Engineer: The target is a bacterial protein with a carboxymuconolactone decarboxylase-like domain, and the site is largely helical. The binder is a nanobody, numbered sequentially rather than by an antibody scheme.

Target: MEDLEKRYKDICLKLWGEEQGAEIHEWIITNRPVSFQRKLMEVMVPIWEMDKVDMRTKILCCVAAFTALGRGEVEFFFKMAHVHKISKEEVEEILLLTGLESGFPNAEMAIEILEKVYAS

Starting binder: QVQLQESGGGLVQAGGSLRLSCAASGITGGYPDWAWYRQTPGKQRERIAIIFFNPTSEYVDSVKGRFTISRDDAKNTMYLQMNSLIPEDTAVYYCNLDIYDRGRANNFWGRGTQVTVSS

Structure prediction before any mutation:
């Protein structure tokens, strides 16, 4: 329990950086049912700790997946990409490819979100 | 359908504080990003603070440490606490809301509220 909670915080900091990761972690533990958070941590933490695929590739895969589904949560992964120094141009290439293969309307929404995240 | 109404603007002496509010009606779903913009005559509208739905906040340097953006999701309301005001903060302040839902990005603007900081 305590070990898993510490690892969850550590993953949030690794994914979104020290400052923003702490804000996101605190928001999640304050605004989500504790029982759901425990189950999600039990699954999510071991997966994100895996290391056969580098972080850059994991982030870009999640960008593509959430873009194809048309989900606004892609914003979390653009924040990750920015923290991990993935260029806007590299992310744009992934969005274009995703739009080509899965439909451009969802990619157009994702591009608008990307612009806002990288403009700051 | 979505309508935004700003309140809380006015005249204040330098060094003073104001709290701006923006209430939204008609939100039916999606992932809202809220922002405050300001505009002085002859200049382009500038984004000065944003609070993302993931809920990180960002500020331009000129207001960082003096202004705080926040939101109350239960009331569909965003706030801007403005402290240590200076005459250069004089502008029309606009509420901005972007909602991302099912492959659509929808942008909404308030009508603006005047803030005047006297020396």
């Amino acid at each position: 329990m305590e070990d898993l909670e510490k690892r969850y915080k550590d993953i949030c900091l690794k994914l979104w950086g020290e400052e923003q990761g702490a804000e996101i972690h605190e928001w999640i533990i304050t605004n989500r049912p504790v029982s759901f958070q425990r189950k999600l941590m039990e699954v999510m933490v071991p997966i994100w700790e895996m290391d056969k695929v580098d972080m850059r590739t994991k982030i870009l895969c999640c960008v593509a997946a959430f873009t194809a589904l048309g989900r606004g949560e892609v914003e979390f992964f653009f924040k990750m990409a920015h923290v991990h120094k993935i260029s806007k141009e590299e992310v744009e290439e992934i969005l274009l490819l995703t739009g080509l293969e899965s439909g451009f309307p969802n990619a157009e929404m994702a591009i608008e979100i990307l612009e806002k995240v990288y403009a700051s | 359908q979505v309508q935004l109404q700003e309140s809380g603007g006015g005249l204040v002496q330098a060094g003073g504080s104001l709290r701006l509010s923006c209430a939204a009606s008609g939100i039916t779903g999606g992932y809202p990003d809220w922002a405050w913009y300001r505009q002085t005559p002859g200049k382009q509208r500038e984004r000065i603070a944003i609070i993302f739905f993931n809920p990180t906040s960002e500020y331009v340097d000129s207001v960082k440490g003096r202004f705080t953006i926040s939101r109350d999701d239960a009331k569909n309301t965003m706030y801007l606490q403005m402290n240590s005001l200076i005459p250069e903060d004089t502008a029309v302040y606009y509420c901005n809301l972007d909602i991302y839902d099912r492959g659509r990005a929808n942008n909404f603007w308030g009508r603006g509220t005047q803030v005047t900081v006297s020396s």

Analyst: All structures and outcomes here come from computation, not experiment.

Engineer: Categorise F52K by its effect on affinity. In the binder's CDR2 loop, Phe52 rests against target Glu75, Lys79, Lys116 and Val117.

Analyst: Predicted to be affinity-reducing. The variant has no reliable placement, perhaps because the new lysine faces two target lysines. The starting design remains the reference.

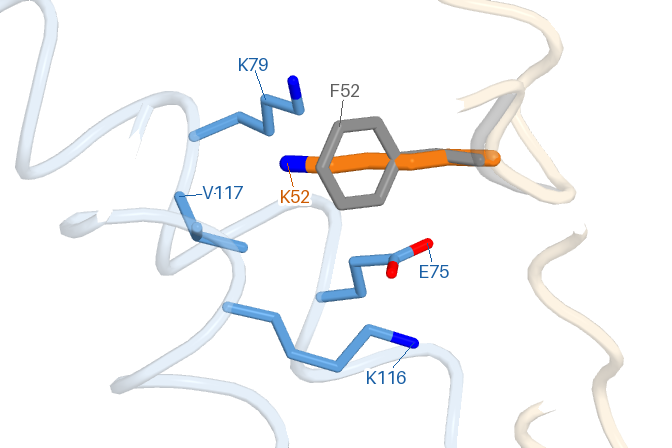
F52K overlaid on the reference pose, with the old side chain gray, the new one orange, and target Glu75, Lys79, Lys116 and Val117 blue. Dashes in these pictures mark polar contacts in a single prediction; the text counts only contacts that most of the models share.

Engineer: Tell me whether D33I gains or loses affinity. Asp33 in CDR1 forms a salt bridge with target Lys116 but sits near target Glu75.

Analyst: It gains a great deal of predicted affinity and becomes the reference. Ile33 still contacts Lys116, while binder Tyr31 switches its hydrogen bond from target Glu73 to Glu75. Relieving repulsion between the acids probably outweighs losing the salt bridge and binder Tyr100's hydrogen bond to Lys116.

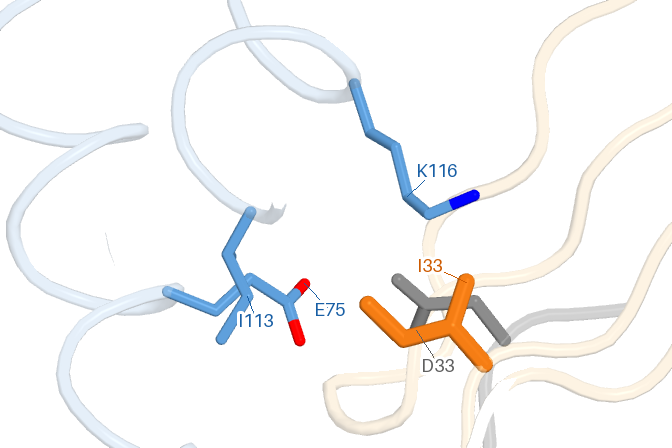
D33I with target Glu75, Ile113 and Lys116.

Engineer: I'm thinking about Y31S. Besides that hydrogen bond, Tyr31 in CDR1 lies against target Gly72, Glu73 and Glu75. Worth it?

Analyst: Probably not; binding is predicted to fall sharply. Ser31 keeps only Gly72. Serine has a hydroxyl too, but seems too short to reach Glu75 or replace the ring's packing.

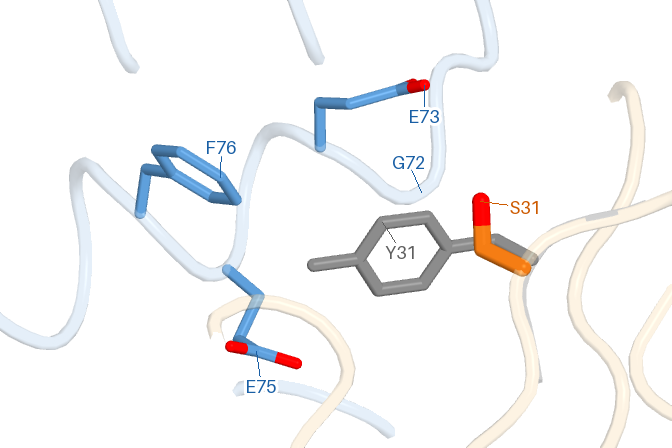
Y31S with target Gly72, Glu73, Glu75 and Phe76.

Engineer: Categorise R102K. Arg102 in CDR3 makes a backbone-to-backbone hydrogen bond with target Gly70.

Analyst: Affinity-neutral in the prediction, so the reference stands. Lysine keeps both the backbone bond and the positive charge.

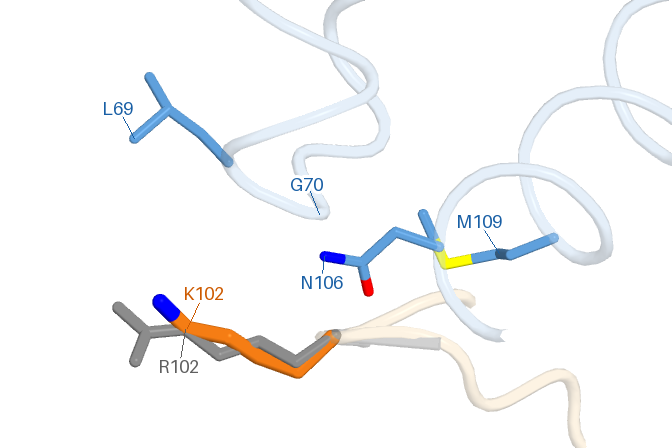
R102K with target Leu69, Gly70, Asn106 and Met109.

Engineer: Does D98Y gain or lose affinity? Asp98 in CDR3 is salt-bridged to target Lys116.

Analyst: It is predicted to lose heavily, and no dependable pose emerges. Tyrosine removes the charge pairing, and its bulk may also interfere.

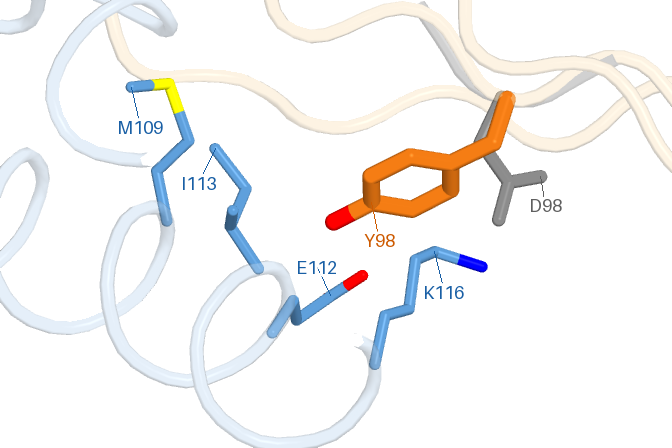
D98Y overlaid on the reference pose, with target Met109, Glu112, Ile113 and Lys116.

Engineer: Is P55F worth it? Pro55 in CDR2 sits against target Trp27.

Analyst: Probably not; a large drop in binding is expected. Phe55 still meets Trp27, so the contacts don't explain it. Proline's rigidity may help shape the loop.

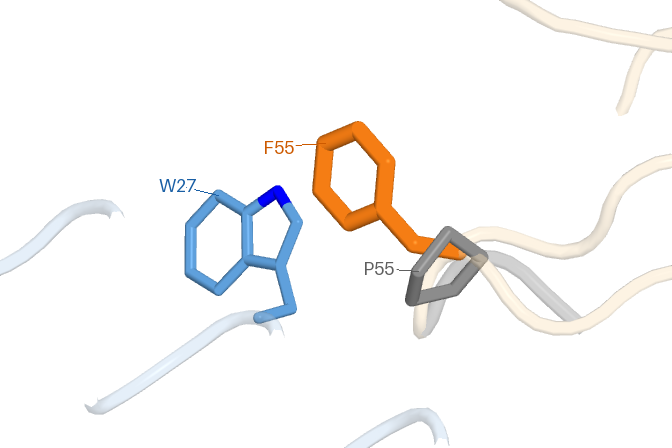
P55F with target Trp27.

Engineer: Categorise R102G, again at the CDR3 arginine whose backbone bonds to target Gly70.

Analyst: Predicted to be affinity-reducing. That bond survives, but binder Asn54 loses contact with target Ile24. Since lysine is tolerated, glycine may make the loop too flexible.

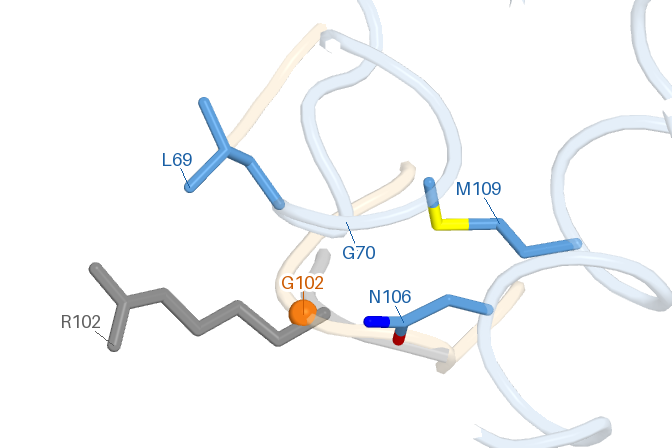
R102G with target Leu69, Gly70, Asn106 and Met109.

Engineer: Tell me whether Y100R gains or loses affinity. Tyr100 in CDR3 covers target Met109, Glu112, Ile113 and Lys116.

Analyst: It loses much predicted affinity and cannot be placed reliably. An aromatic ring likely suits this partly hydrophobic patch better than a positive charge near Lys116.

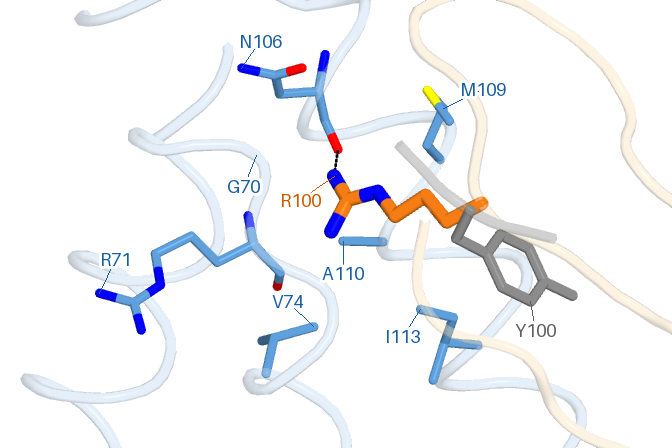
Y100R with target residues including Asn106, Met109 and Ile113.

Engineer: I'm thinking about D98N, at the CDR3 aspartate paired with target Lys116. Worth it?

Analyst: Probably not; predicted binding falls steeply, and the pose is uncertain. Asparagine is about aspartate's size, so lost charge is the likeliest explanation for both this variant and D98Y.

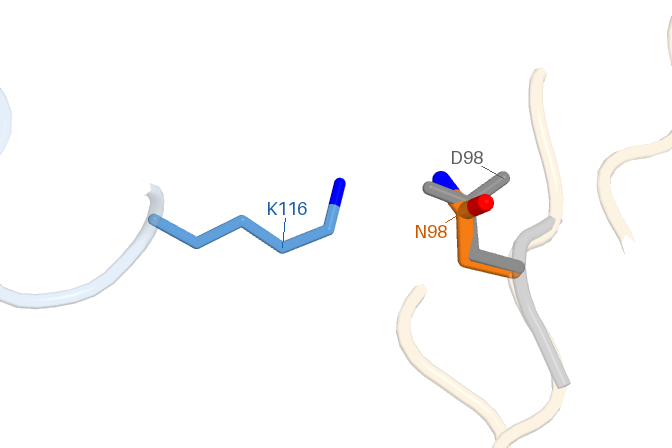
D98N overlaid on the reference pose, with target Lys116.

Engineer: Categorise F52K now that the reference carries D33I. Binder Phe52 still touches target Glu75, Lys79, Lys116 and Val117.

Analyst: Strongly affinity-reducing as modelled, again without a trustworthy pose. In both backgrounds, the valine and the lysines' hydrocarbon stems appear to prefer an uncharged ring.

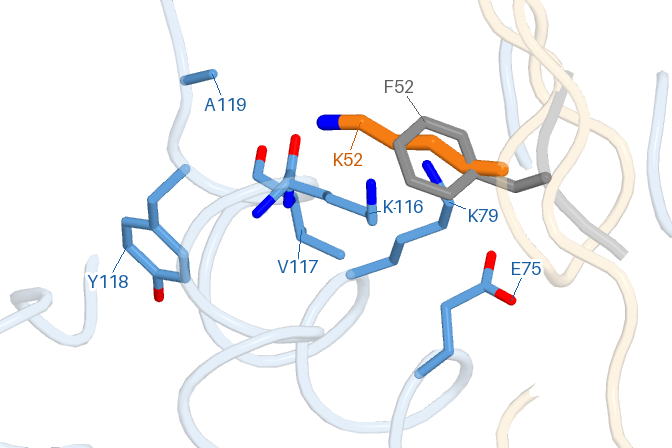
F52K overlaid on the D33I pose, with target residues including Lys79, Lys116 and Val117.

Engineer: Does F53H gain or lose affinity? In the reference, Phe53 in CDR2 hydrogen-bonds to target Glu75 through its backbone.

Analyst: It loses predicted affinity. His53 keeps the bond, while neighbouring Asn54 loses target Ile24. The smaller, more polar ring may shift the loop, though the contacts give no firm explanation.

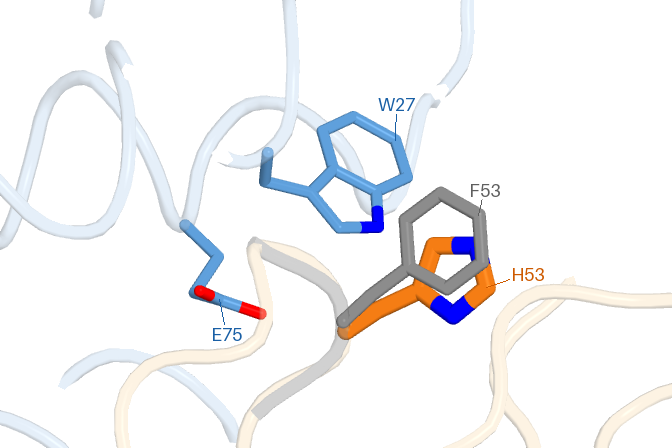
F53H with target Trp27 and Glu75.

Engineer: Is S57A worth it? Ser57 in CDR2 only grazes target Glu23.

Analyst: Not for binding; no change is expected. Ala57 makes no lasting target contact, and there was probably little to lose. The reference keeps serine.

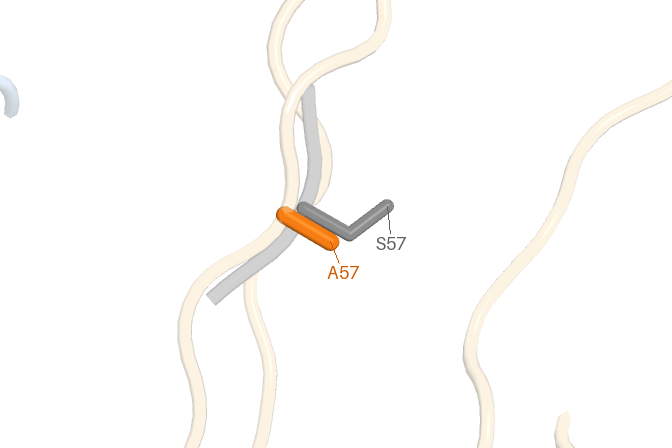
S57A, with no target residue near enough to draw.

Engineer: Categorise N107H. Asn107 in CDR3 has no consistent contact with the target.

Analyst: Predicted to be affinity-enhancing, so it joins D33I in the reference. His107 touches and hydrogen-bonds to target Glu112, and binder Tyr100 also gains a bond to that glutamate. These bonds seem to outweigh having binder Asp98's negative charge close to it.

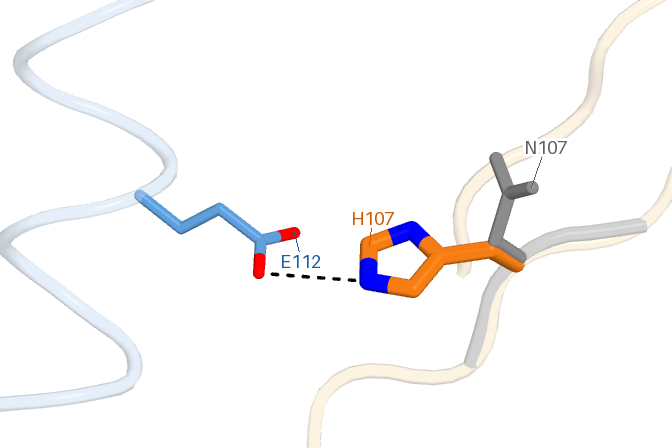
N107H with target Glu112.

Engineer: Tell me whether N54L gains or loses affinity. Asn54 in CDR2 lies against target Ile24 and Phe76.

Analyst: It gains predicted affinity and is carried forward. Leu54 keeps both contacts, adds target Trp16 and Trp27, and makes backbone hydrogen bonds to target Glu75 and Lys79. Binder Thr56 gains a bond to target Gln20. Leucine probably fills this hydrophobic, largely aromatic patch better than a polar amide.

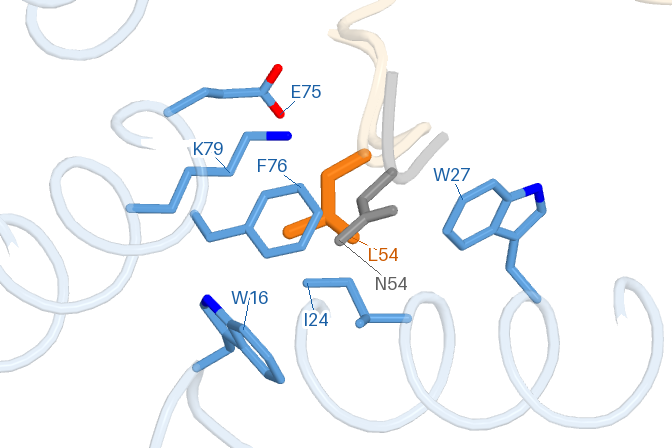
N54L with target Trp16, Ile24, Trp27, Glu75, Phe76 and Lys79.

Engineer: I'm thinking about I33S. Ile33 in CDR1 now rests on target Ile113 and Lys116. Worth it?

Analyst: Probably not; a large loss of binding is predicted. Ser33 merely brushes Lys116, binder Ile50 loses that lysine, and binder Tyr31 trades target Glu75 for its old bond to Glu73. Serine is uncharged too, which suggests isoleucine contributes nonpolar bulk beyond simply removing an acid.

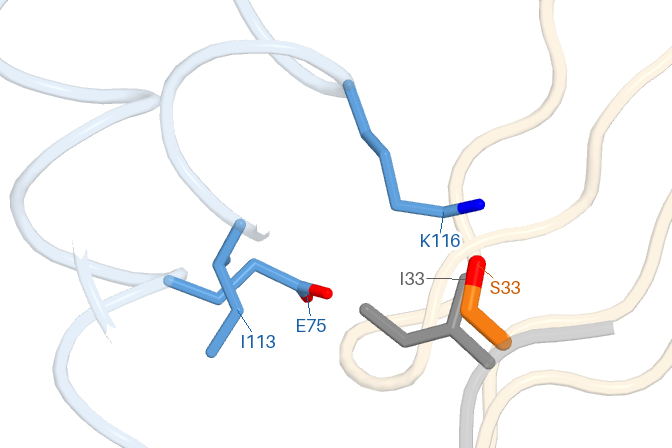
I33S with target Glu75, Ile113 and Lys116.

Engineer: Categorise L54P. Binder Leu54 contacts target Trp16, Ile24, Trp27 and Phe76, with backbone bonds to Glu75 and Lys79.

Analyst: Affinity-reducing, by prediction. Pro54 retains Ile24 and Phe76 but loses both tryptophans and both bonds. Its short ring, constrained backbone and lack of an amide hydrogen are plausible causes.

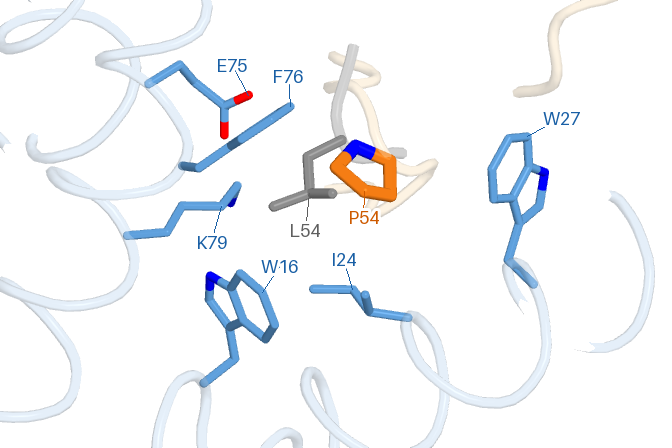
L54P with target Trp16, Ile24, Trp27, Glu75, Phe76 and Lys79.

Engineer: Does E58D gain or lose affinity? Glu58 in CDR2 only skims target Lys116, Val117, Ala119 and Ser120.

Analyst: Neither; predicted affinity is about the same, so the reference keeps glutamate. Asp58 touches and hydrogen-bonds to Ser120, but a bond at the chain's end may be worth little.

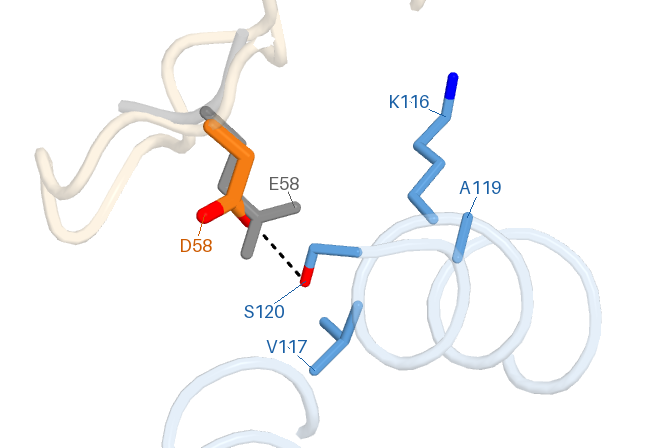
E58D with target Lys116, Val117, Ala119 and Ser120.

Engineer: Is R104T worth it? Arg104 in CDR3 has marginal contact with target Met109.

Analyst: Not for binding; no change is expected, and the reference stands. Thr104 makes equally faint contact, suggesting a peripheral position.

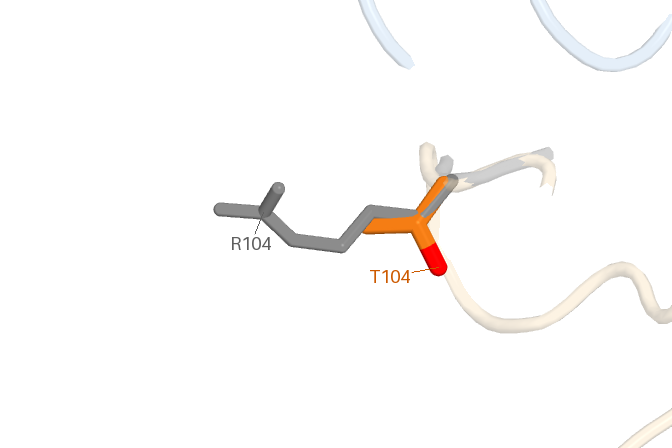
R104T, with no target residue near enough to draw.

Engineer: Which design is best overall?

Analyst: D33I/N54L/N107H. It is predicted to bind far better than the start, with a confidently modelled interface.

Final binder: QVQLQESGGGLVQAGGSLRLSCAASGITGGYPIWAWYRQTPGKQRERIAIIFFLPTSEYVDSVKGRFTISRDDAKNTMYLQMNSLIPEDTAVYYCNLDIYDRGRANHFWGRGTQVTVSS

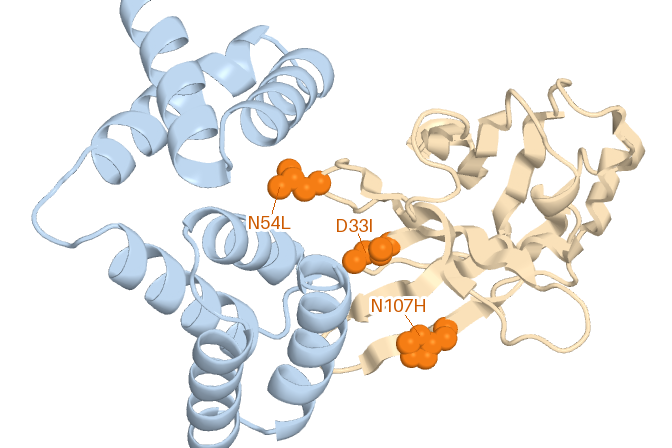
The final complex, with the target pale blue, the binder pale orange and the side chains changed from the start as orange spheres.

Engineer: What does this target want from a binder?

Analyst: The predictions favor nonpolar side chains on two patches. Binder Leu54 fits among target Trp16, Ile24, Trp27 and Phe76, with binder Pro55 alongside. Binder Ile33 and the rings of Phe52 and Tyr100 cover the helix from target Met109 to Val117.

They also favor specific polar partners: an acid at binder position 98 for target Lys116, tyrosine at 31 for target Glu75, and histidine at 107 for target Glu112. Binder positions 57, 58 and 104 tolerate the edits tried, and 102 accepts lysine.

On the binder, they argue against positive charge at 52 or 100, neutralising 98, serine at 31 or 33, and an acid at 33. They also disfavor edits that may disturb the loops: histidine at 53, proline at 54, phenylalanine at 55 and glycine at 102.